Side-chain swaps in a nanobody against a Sphingobium DUF3168 protein

The target was a DUF3168 domain-containing protein from Sphingobium.

Target sequence: MSGAVAVRGAILAALREDAALMALVNLVADGERMKASPPWLLVGDPTGTGWGARGVDGLALRQPLLLTVRSDDSARMASVLERIDSVLRAMEGDLGAWRITSLHRARTSIAHGRTAWRASLDYAVRIARLH

Starting nanobody, numbered sequentially along the chain: QVQLVESGGGLVQPGGSLRLSCAASGFTFDSWIFIVMGWFRQAPGQGLEAVAAIDLRSGSTYYADSVKGRFTISRDNSKNTLYLQMNSLRAEDTAVYYCAADWRIKSLDPEFFDEWGQGTLVTVSS

Folding the sequences together gives this model.
């Protein structure tokens, strides 16, 4: 869906353009696997469904992000999670043919693997088509 | 602490069946910290080979050509367990079988999988 692609692209750009976030992570990747040292942040593929009332053409999206931090650096995770949320909440909503009408972090799940801590984030994003 | 633990390997005659299990702990399948889980195998003197994989979000499955129609990957979210049903086993299926997990679905290259089990041996022999 072109709306889902627009949101993903805007999120990826906002994260990569934030100097404070880029000081905390080594890479913000667009879903391609790279051999990079943690911390890194991966922008996943969104899923979505249509939403709207009569006369509104929109999508309700879930935008996944995955944060990876070394097992011995768990304190870094809190700083990065807070900065991600600050960056994404500051995005203003005009995406050409689409407008973001709501955005929030709907879910956070954290696991400690063999070599890394990982946080899976779901951002709930609603967008409407502009006419 | 994430762990993957395989079980169900053993000795079986050609034409027989086995079911492998991979019990996961330290995460849940519905957390989507890992998006793909799969089975890999390594025969003596060979490299790791992807056998089957499942996308935990969509339920979409992938199979190596050598096992299509004989093996079935599945999972039970309530038990946090991945399965491989192996039917019509052949001598060339003899290998150590590994369960693995990764956060993305774009490659089944074993080099890129982040979490691995310790393996379970399957021997298919007369």
């Amino acid at each position: 869906m072109s709306g889902a692609v627009a949101v993903r692209g805007a999120i990826l750009a906002a994260l990569r353009e934030d100097a404070a976030l880029m000081a905390l992570v080594n890479l913000v990747a667009d879903g391609e696997r790279m051999k990079a040292s943690p911390p890194w942040l991966l922008v996943g593929d969104p899923t979505g469904t249509g939403w709207g009332a009569r006369g509104v053409d929109g999508l309700a999206l879930r935008q996944p992000l995955l944060l990876t931090v070394r097992s011995d650096d768990s304190a870094r995770m809190a700083s990065v999670l807070e900065r991600i949320d600050s960056v994404l909440r500051a995005m203003e909503g005009d995406l050409g043919a689409w407008r973001i009408t709501s955005l929030h972090r709907a879910r956070t799940s954290i696991a400690h693997g063999r070599t890394a801590w990982r946080a899976s984030l779901d951002y709930a994003v609603r967008i409407a088509r502009l006419h | 602490q994430v762990q993957l633990v395989e079980s169900g390997g053993g000795l079986v005659q050609p034409g027989g069946s086995l079911r492998l299990s991979c019990a996961a702990s330290g995460f849940t399948f519905d957390s989507w910290i890992f998006i793909v889980m799969g089975w890999f195998r390594q025969a003596p003197g060979q490299g790791l080979e992807a056998v089957a994989a499942i996308d935990l979000r969509s339920g979409s499955t992938y199979y190596a050509d050598s096992v299509k129609g004989r093996f079935t990957i599945s999972r039970d979210n309530s038990k946090n367990t991945l399965y491989l049903q192996m039917n019509s086993l052949r001598a060339e299926d003899t290998a150590v079988y590994y369960c693995a997990a990764d956060w993305r679905i774009k490659s089944l290259d074993p080099e890129f999988f982040d979490e691995w089990g310790q393996g379970t041996l399957v021997t298919v022999s007369s």

All structures and effects on binding described here were computed, not measured.

The first variant, D114Q in CDR3, appeared detrimental to predicted binding. Binder D114 had formed salt bridges with target R33 and R118, and with glutamine there the nanobody could not be placed reliably on the target. Removing a negative charge beside these arginines was a plausible cause. The starting design remained the incumbent, the best so far.

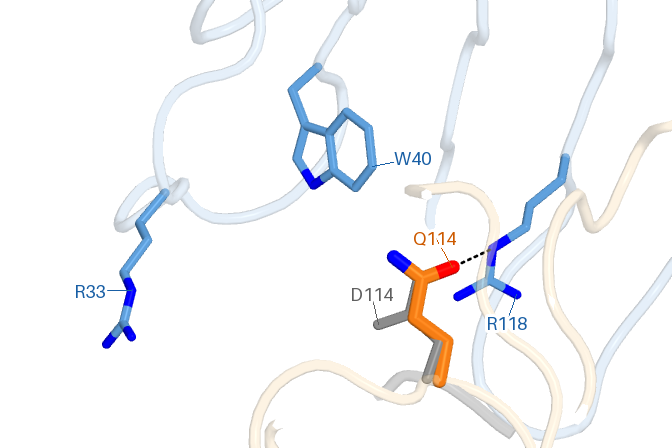
D114Q near target R33, W40 and R118, with the old side chain in gray, the new one in orange and target residues in blue. Here and below, any dashes link polar atoms that lie close in one sampled model; the text follows the consensus of the predictions, so the two can differ.

On the next prediction, F34R/R104Q/F112E would make binding much stronger. The nanobody shifted its pose. Binder R104 had lain against target E32 and R33, whereas Q104 rested on target W40 and L66 and hydrogen-bonded to T68. Binder F112 had contacted target R33, whereas E112 formed a salt bridge with target K35. In CDR1, F34 had only grazed target R118 and R34 found no steady partner, but W32 settled onto target R107, T108 and S109 as binder I33 left target S109 through A111. A less positive CDR3 may have suited this basic surface, though no single swap could be credited. This variant became the incumbent.

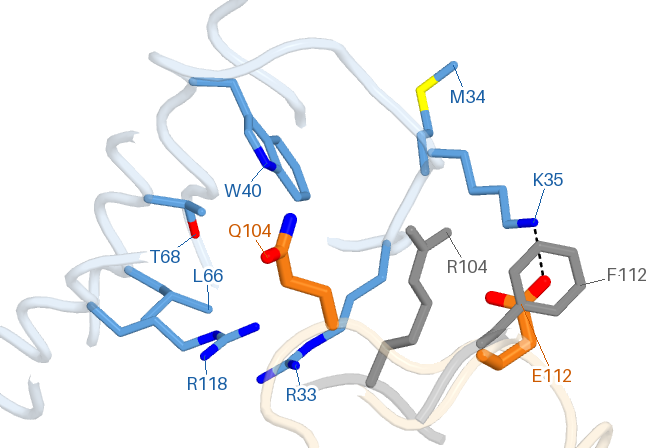
R104Q and F112E near target R33, K35, W40, L66 and T68, with the old binder laid onto the new pose.

For I105P/K106P/D114E, the predicted effect on binding was favorable. Binder E114 kept the hydrogen bond to target T115 and added one from its backbone to target R114, although the aspartate's salt bridge to target R118 was absent in this model. Binder Q104 traded target W40 and T68 for L42. The prolines made little contact, like the residues they replaced, so any contribution from them may have come from stiffening CDR3. All three swaps were carried forward.

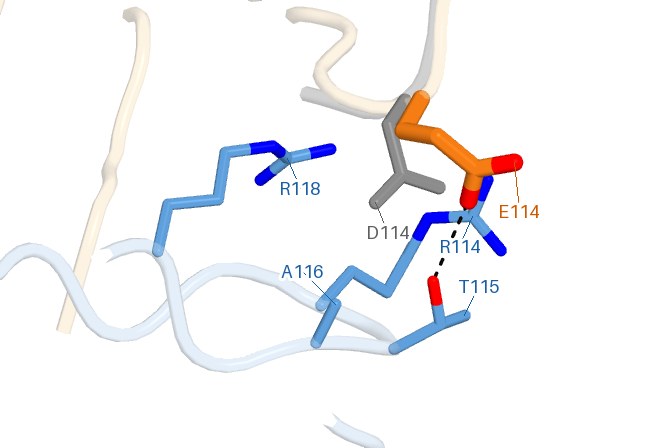
D114E beside target R114, T115, A116 and R118.

W32Y/D102S/P106D appeared highly detrimental to modelled binding. Binder W32 had spread across target P64, R107 to S109 and S120 to D122, hydrogen-bonding to the backbone of L121. The smaller tyrosine reached only target R62, P64 and D122. Serine at binder position 102 gave up salt bridges to target R33 and R118, while D106 stayed at the margin. Either the lost ring coverage or the lost charge pairing could have been costly, and the incumbent stood.

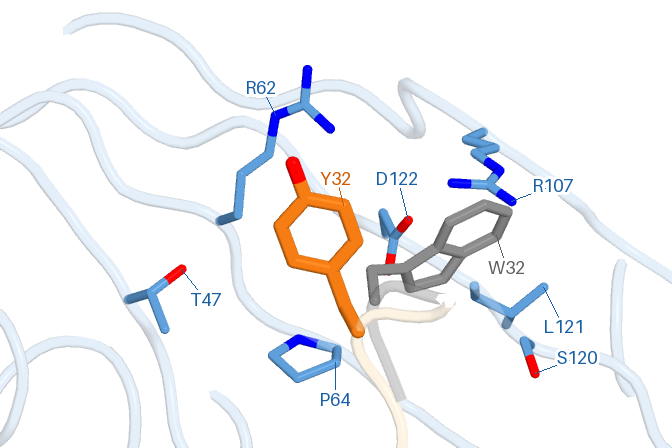
W32Y among target R62, P64, R107, S120, L121 and D122.

As modelled, Q104Y would make binding stronger. Binder Q104 had lain against target L42 and L66, and tyrosine kept both while also reaching target G44. An aromatic ring probably covered these leucines better than a flexible, polar amide did. Y104 joined the incumbent.

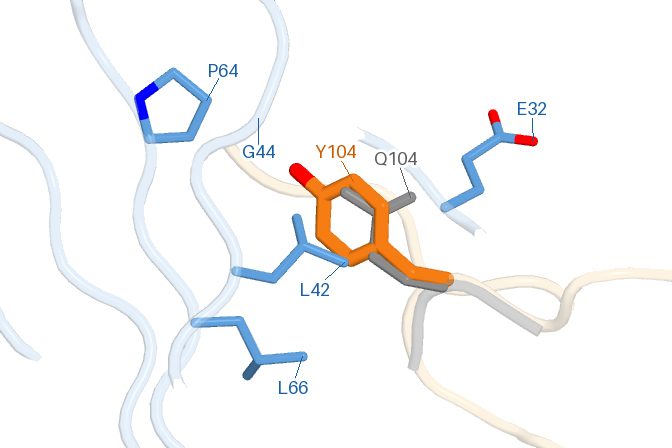
Q104Y beside target L42, G44 and L66.

The computed effect of E114T on binding was about neutral. In the current incumbent, E114 hydrogen-bonded to target T115 and formed a salt bridge with target R118. Threonine replaced these with a hydrogen bond to R118, which suggested that a suitable uncharged polar group could serve here in this pose. The incumbent kept E114.

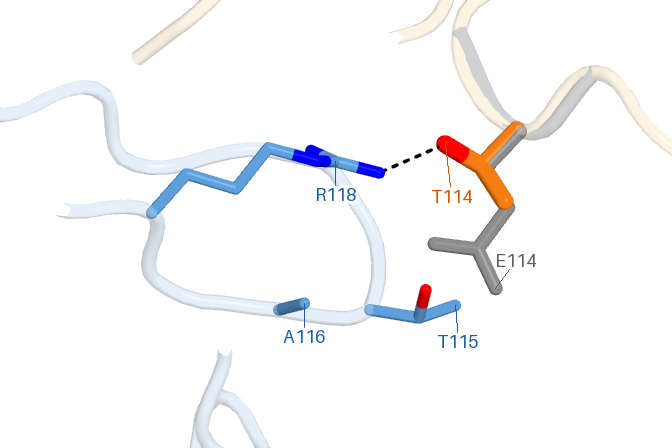
E114T next to target T115, A116 and R118.

W32S appeared detrimental to binding in the prediction. Serine hydrogen-bonded to target D122 but surrendered the tryptophan's broad contact with the target strands and its bond to the L121 backbone. Binder W103 also lost touch with target A111, and binder Y104 with target G44. As a lone swap, this one pointed to the value of the indole, which offers a wide flat face and a hydrogen-bond donor together. W32 stayed.

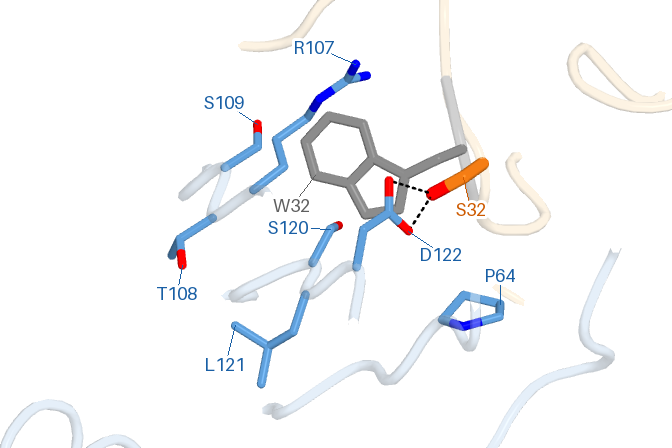
W32S against target R107 to S109 and S120 to D122.

By the computed result, I33M/Y104P/E115W would make binding weaker. Binder P104 abandoned the tyrosine's patch at target L42, G44 and L66. Binder W115 lay along target A111 to G113 and R118 and bonded to the H112 backbone, but lacked the glutamate's salt bridge to R118. Binder M33 added target S109 to its contact with S120. The pose moved, bringing binder W103 onto target L42 and S120 while pulling framework V2 off target H112 and G113. The new contacts apparently did not repay those lost, and the variant was set aside.

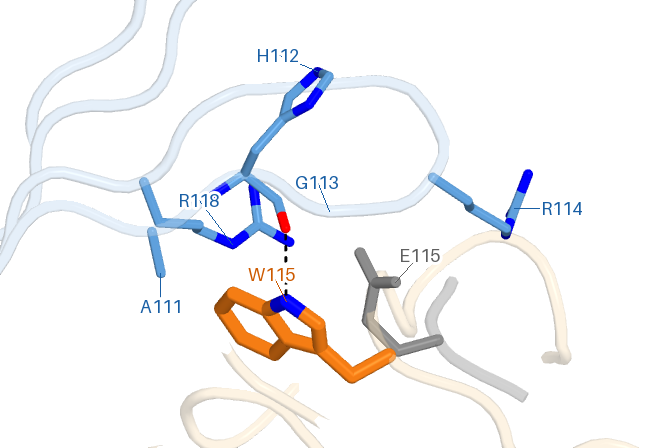
E115W alongside target A111, H112, G113, R114 and R118.

For R57K in CDR2, the predicted effect on binding was roughly neutral. Lysine hydrogen-bonded to the backbone of target D45 just as arginine had, so either long, basic donor seemed adequate. Elsewhere, binder W32 gained target P64, binder E114 leaned onto target T115, and binder Y104 slipped off target G44. The incumbent retained R57.

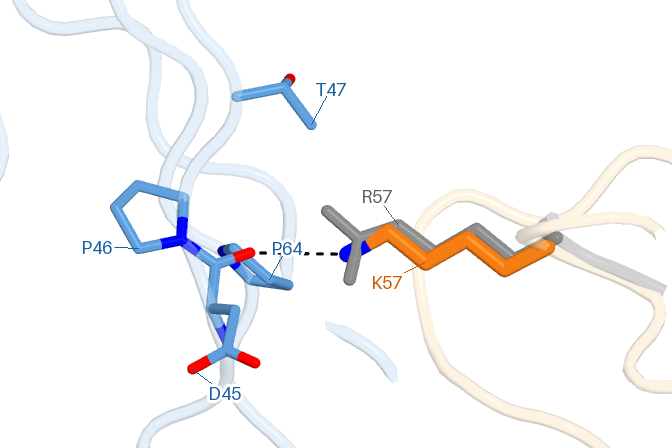
R57K near target D45, P46, T47 and P64.

W32Y/I33T/W103F appeared strongly detrimental to computed binding. Binder Y32 touched only target R62 and D122, leaving most of the tryptophan's footprint. Binder F103 held target L66 and R118 but lost A111, while T33 stayed against target S120 and added a hydrogen bond to it. The salt bridge from binder E115 to target R118 also disappeared. Shrinking both tryptophans likely removed more than the new hydrogen bond supplied, even though both replacements were aromatic. None of the swaps was kept.

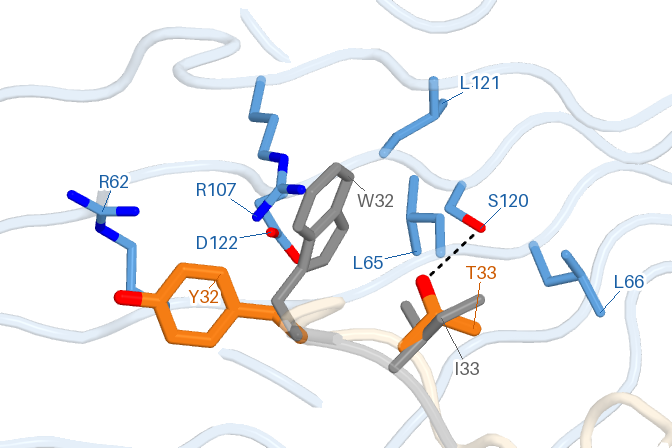
W32Y and I33T with target R62, R107, S120, L121 and D122.

On its prediction, F27H/W103Q/E114S would make binding far weaker. No dependable pose emerged, so the new contacts could not be read. Binder F27 had merely brushed target A111, and position 114 had already tolerated a small hydroxyl side chain. Suspicion therefore fell on removing W103 from target L66, A111 and R118, though this variant did not isolate that swap. The incumbent was unchanged.

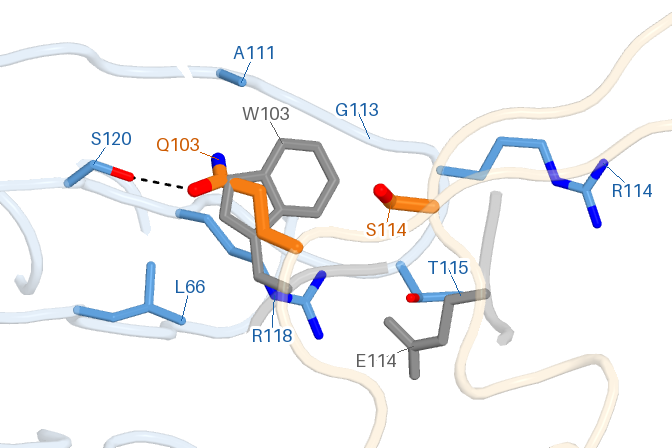
W103Q and E114S near target L66, A111, T115 and R118.

The modelled effect of R57Y/E114T/E115Q was very unfavorable for binding. Binder Y57 lost the backbone bond to target D45 and only skimmed T47. Binder Q115 kept a faint touch on target G113, without the glutamate's bond to the R114 backbone or its salt bridge to R118, and binder V2 no longer rested against target H112. Binder T114 again hydrogen-bonded to R118. Since E114T alone had been neutral, the cost probably came from the other swaps or from removing both neighboring acids together. The incumbent held.

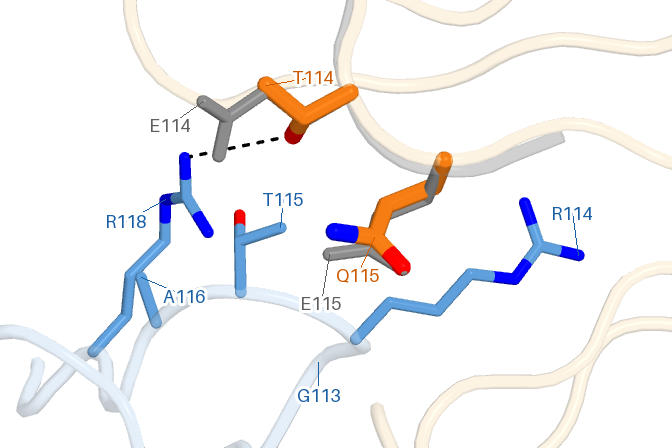
E114T and E115Q beside target G113, R114, T115 and R118.

I33Q/R57W/W103E appeared severely detrimental to predicted binding. The model gave no trustworthy placement of the nanobody. In the incumbent, I33 had rested on target S120, R57 had bonded to the target D45 backbone, and W103 had covered target L66, A111 and R118. A carboxylate would probably suit that partly nonpolar site poorly despite the nearby arginine, but the three effects could not be separated. The variant was dropped.

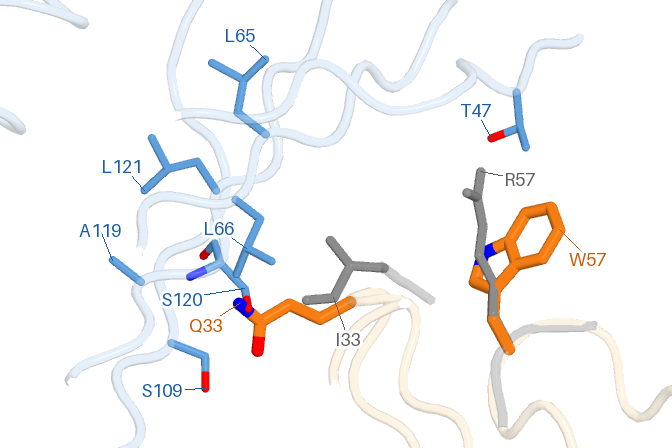
R57W and I33Q near target T47, L66, S109 and S120, with the variant laid onto the earlier design's pose.

According to the model, W103H would make binding weaker. Histidine still lay against target L66 and R118, and its backbone bonded to target R33, but it no longer reached target A111. Binder E115 lost its salt bridge to R118, while binder Q1 and E114 gained contacts along the target loop from G113 to T115. The larger, less polar tryptophan seemed to fill this site better and may have helped position R118 for charge pairing. W103 was retained.

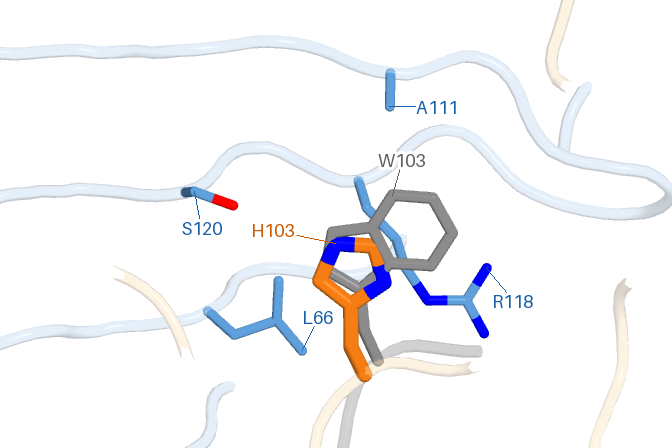
W103H among target L66, A111, R118 and S120.

For I33V/W103K/P106R, the expected effect on binding was sharply unfavorable. The pose was too uncertain to assign contacts. Valine trimmed the side chain that had met target S120, and arginine replaced a proline with no stable partner. Lysine put a positive charge where binder W103 had lain against target R118, so lost packing and charge repulsion were both plausible explanations. The incumbent remained.

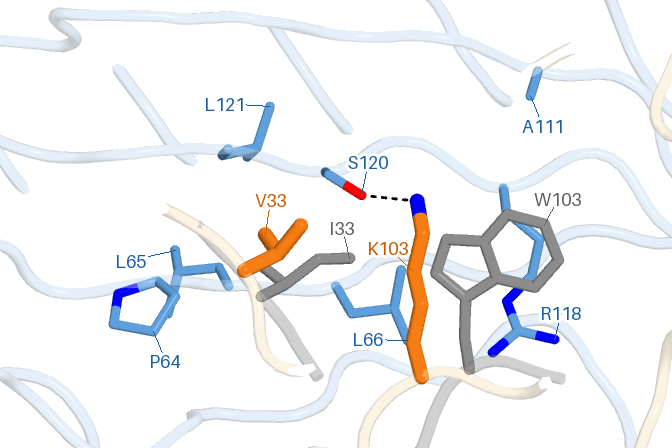
W103K and I33V near target L66, A111, R118 and S120.

D102E appeared inconsequential for predicted binding. Both acids formed a salt bridge with target R118, suggesting that the flexible partners could absorb an extra methylene group while keeping their charges paired. The incumbent kept D102.

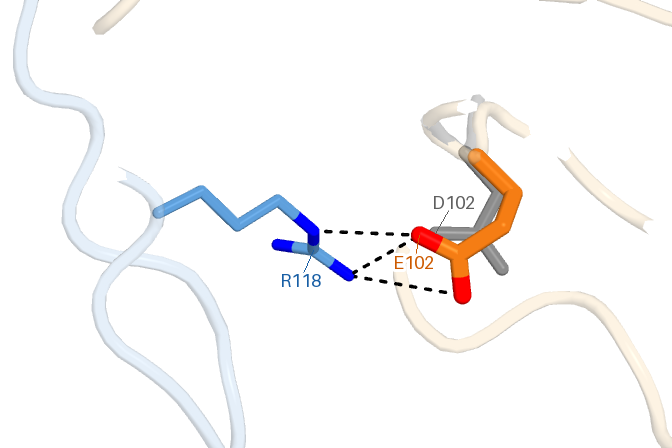
D102E beside target R118.

On this prediction, Y104N would leave binding about the same. Asparagine kept target L42 and lost G44 and L66, but it met target E32 and hydrogen-bonded to the backbone of target R33. Binder W32 gained target P64, and binder R34 came against target R33 despite their like charges. The new contacts may have offset the lost ring, so an aromatic residue was not the only workable choice here. Y104 stayed in place.

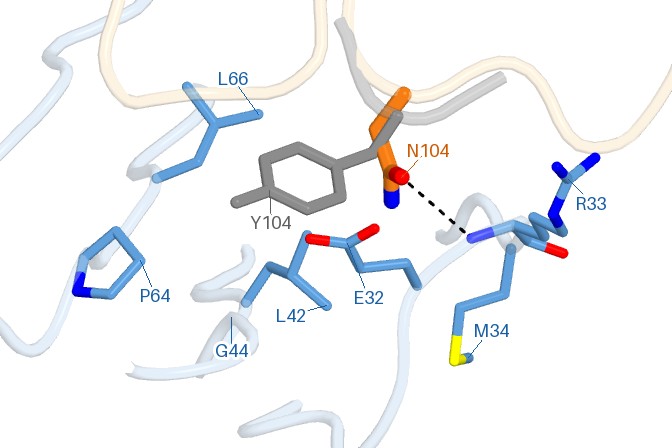
Y104N with target E32, R33, L42, G44 and L66.

The best design overall carried F34R/R104Y/I105P/K106P/F112E/D114E. It was predicted to bind far better than the start, and its interface was modelled with confidence.

Its sequence was: QVQLVESGGGLVQPGGSLRLSCAASGFTFDSWIRIVMGWFRQAPGQGLEAVAAIDLRSGSTYYADSVKGRFTISRDNSKNTLYLQMNSLRAEDTAVYYCAADWYPPSLDPEEFEEWGQGTLVTVSS

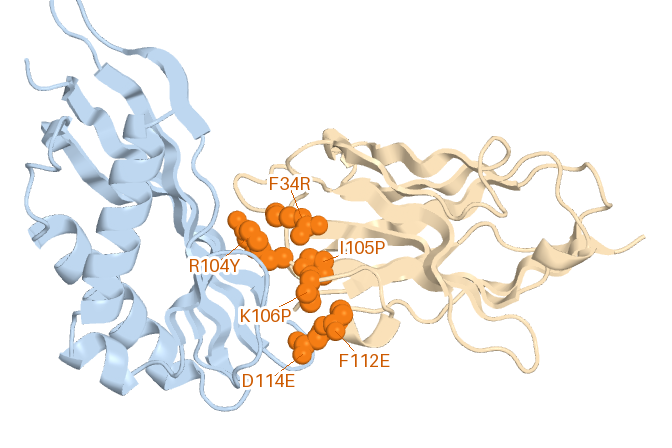
The whole final complex, with the target in pale blue, the binder in pale orange and side chains that differ from the start as orange spheres.

Taken together, the predictions favored a nanobody that laid large, flat side chains on the target's strands. Binder W32 covered target R107 to S109 and S120 to D122 and bonded to the L121 backbone, while binder W103 covered target L66, A111 and R118. Every variant that replaced either tryptophan fared worse. At binder position 104, beside target L42, tyrosine was preferred to glutamine, and asparagine did about as well as tyrosine through different contacts.

The predictions also favored an acidic CDR3, with D102, E114 and E115 gathered around target R118. Position 102 accepted either acid and position 114 accepted threonine, whereas E115 was replaced only in combinations, each of which fared worse. At the edges, the favored designs kept binder V2 paired backbone to backbone with target H112, and either arginine or lysine at binder position 57 reached the target D45 backbone. Binder R34, P105, P106 and E112 arrived in successful groups, so their separate worth remained unknown. The changes to avoid, on these predictions, were smaller or charged replacements for the tryptophans and combinations that stripped away the acids facing target R118.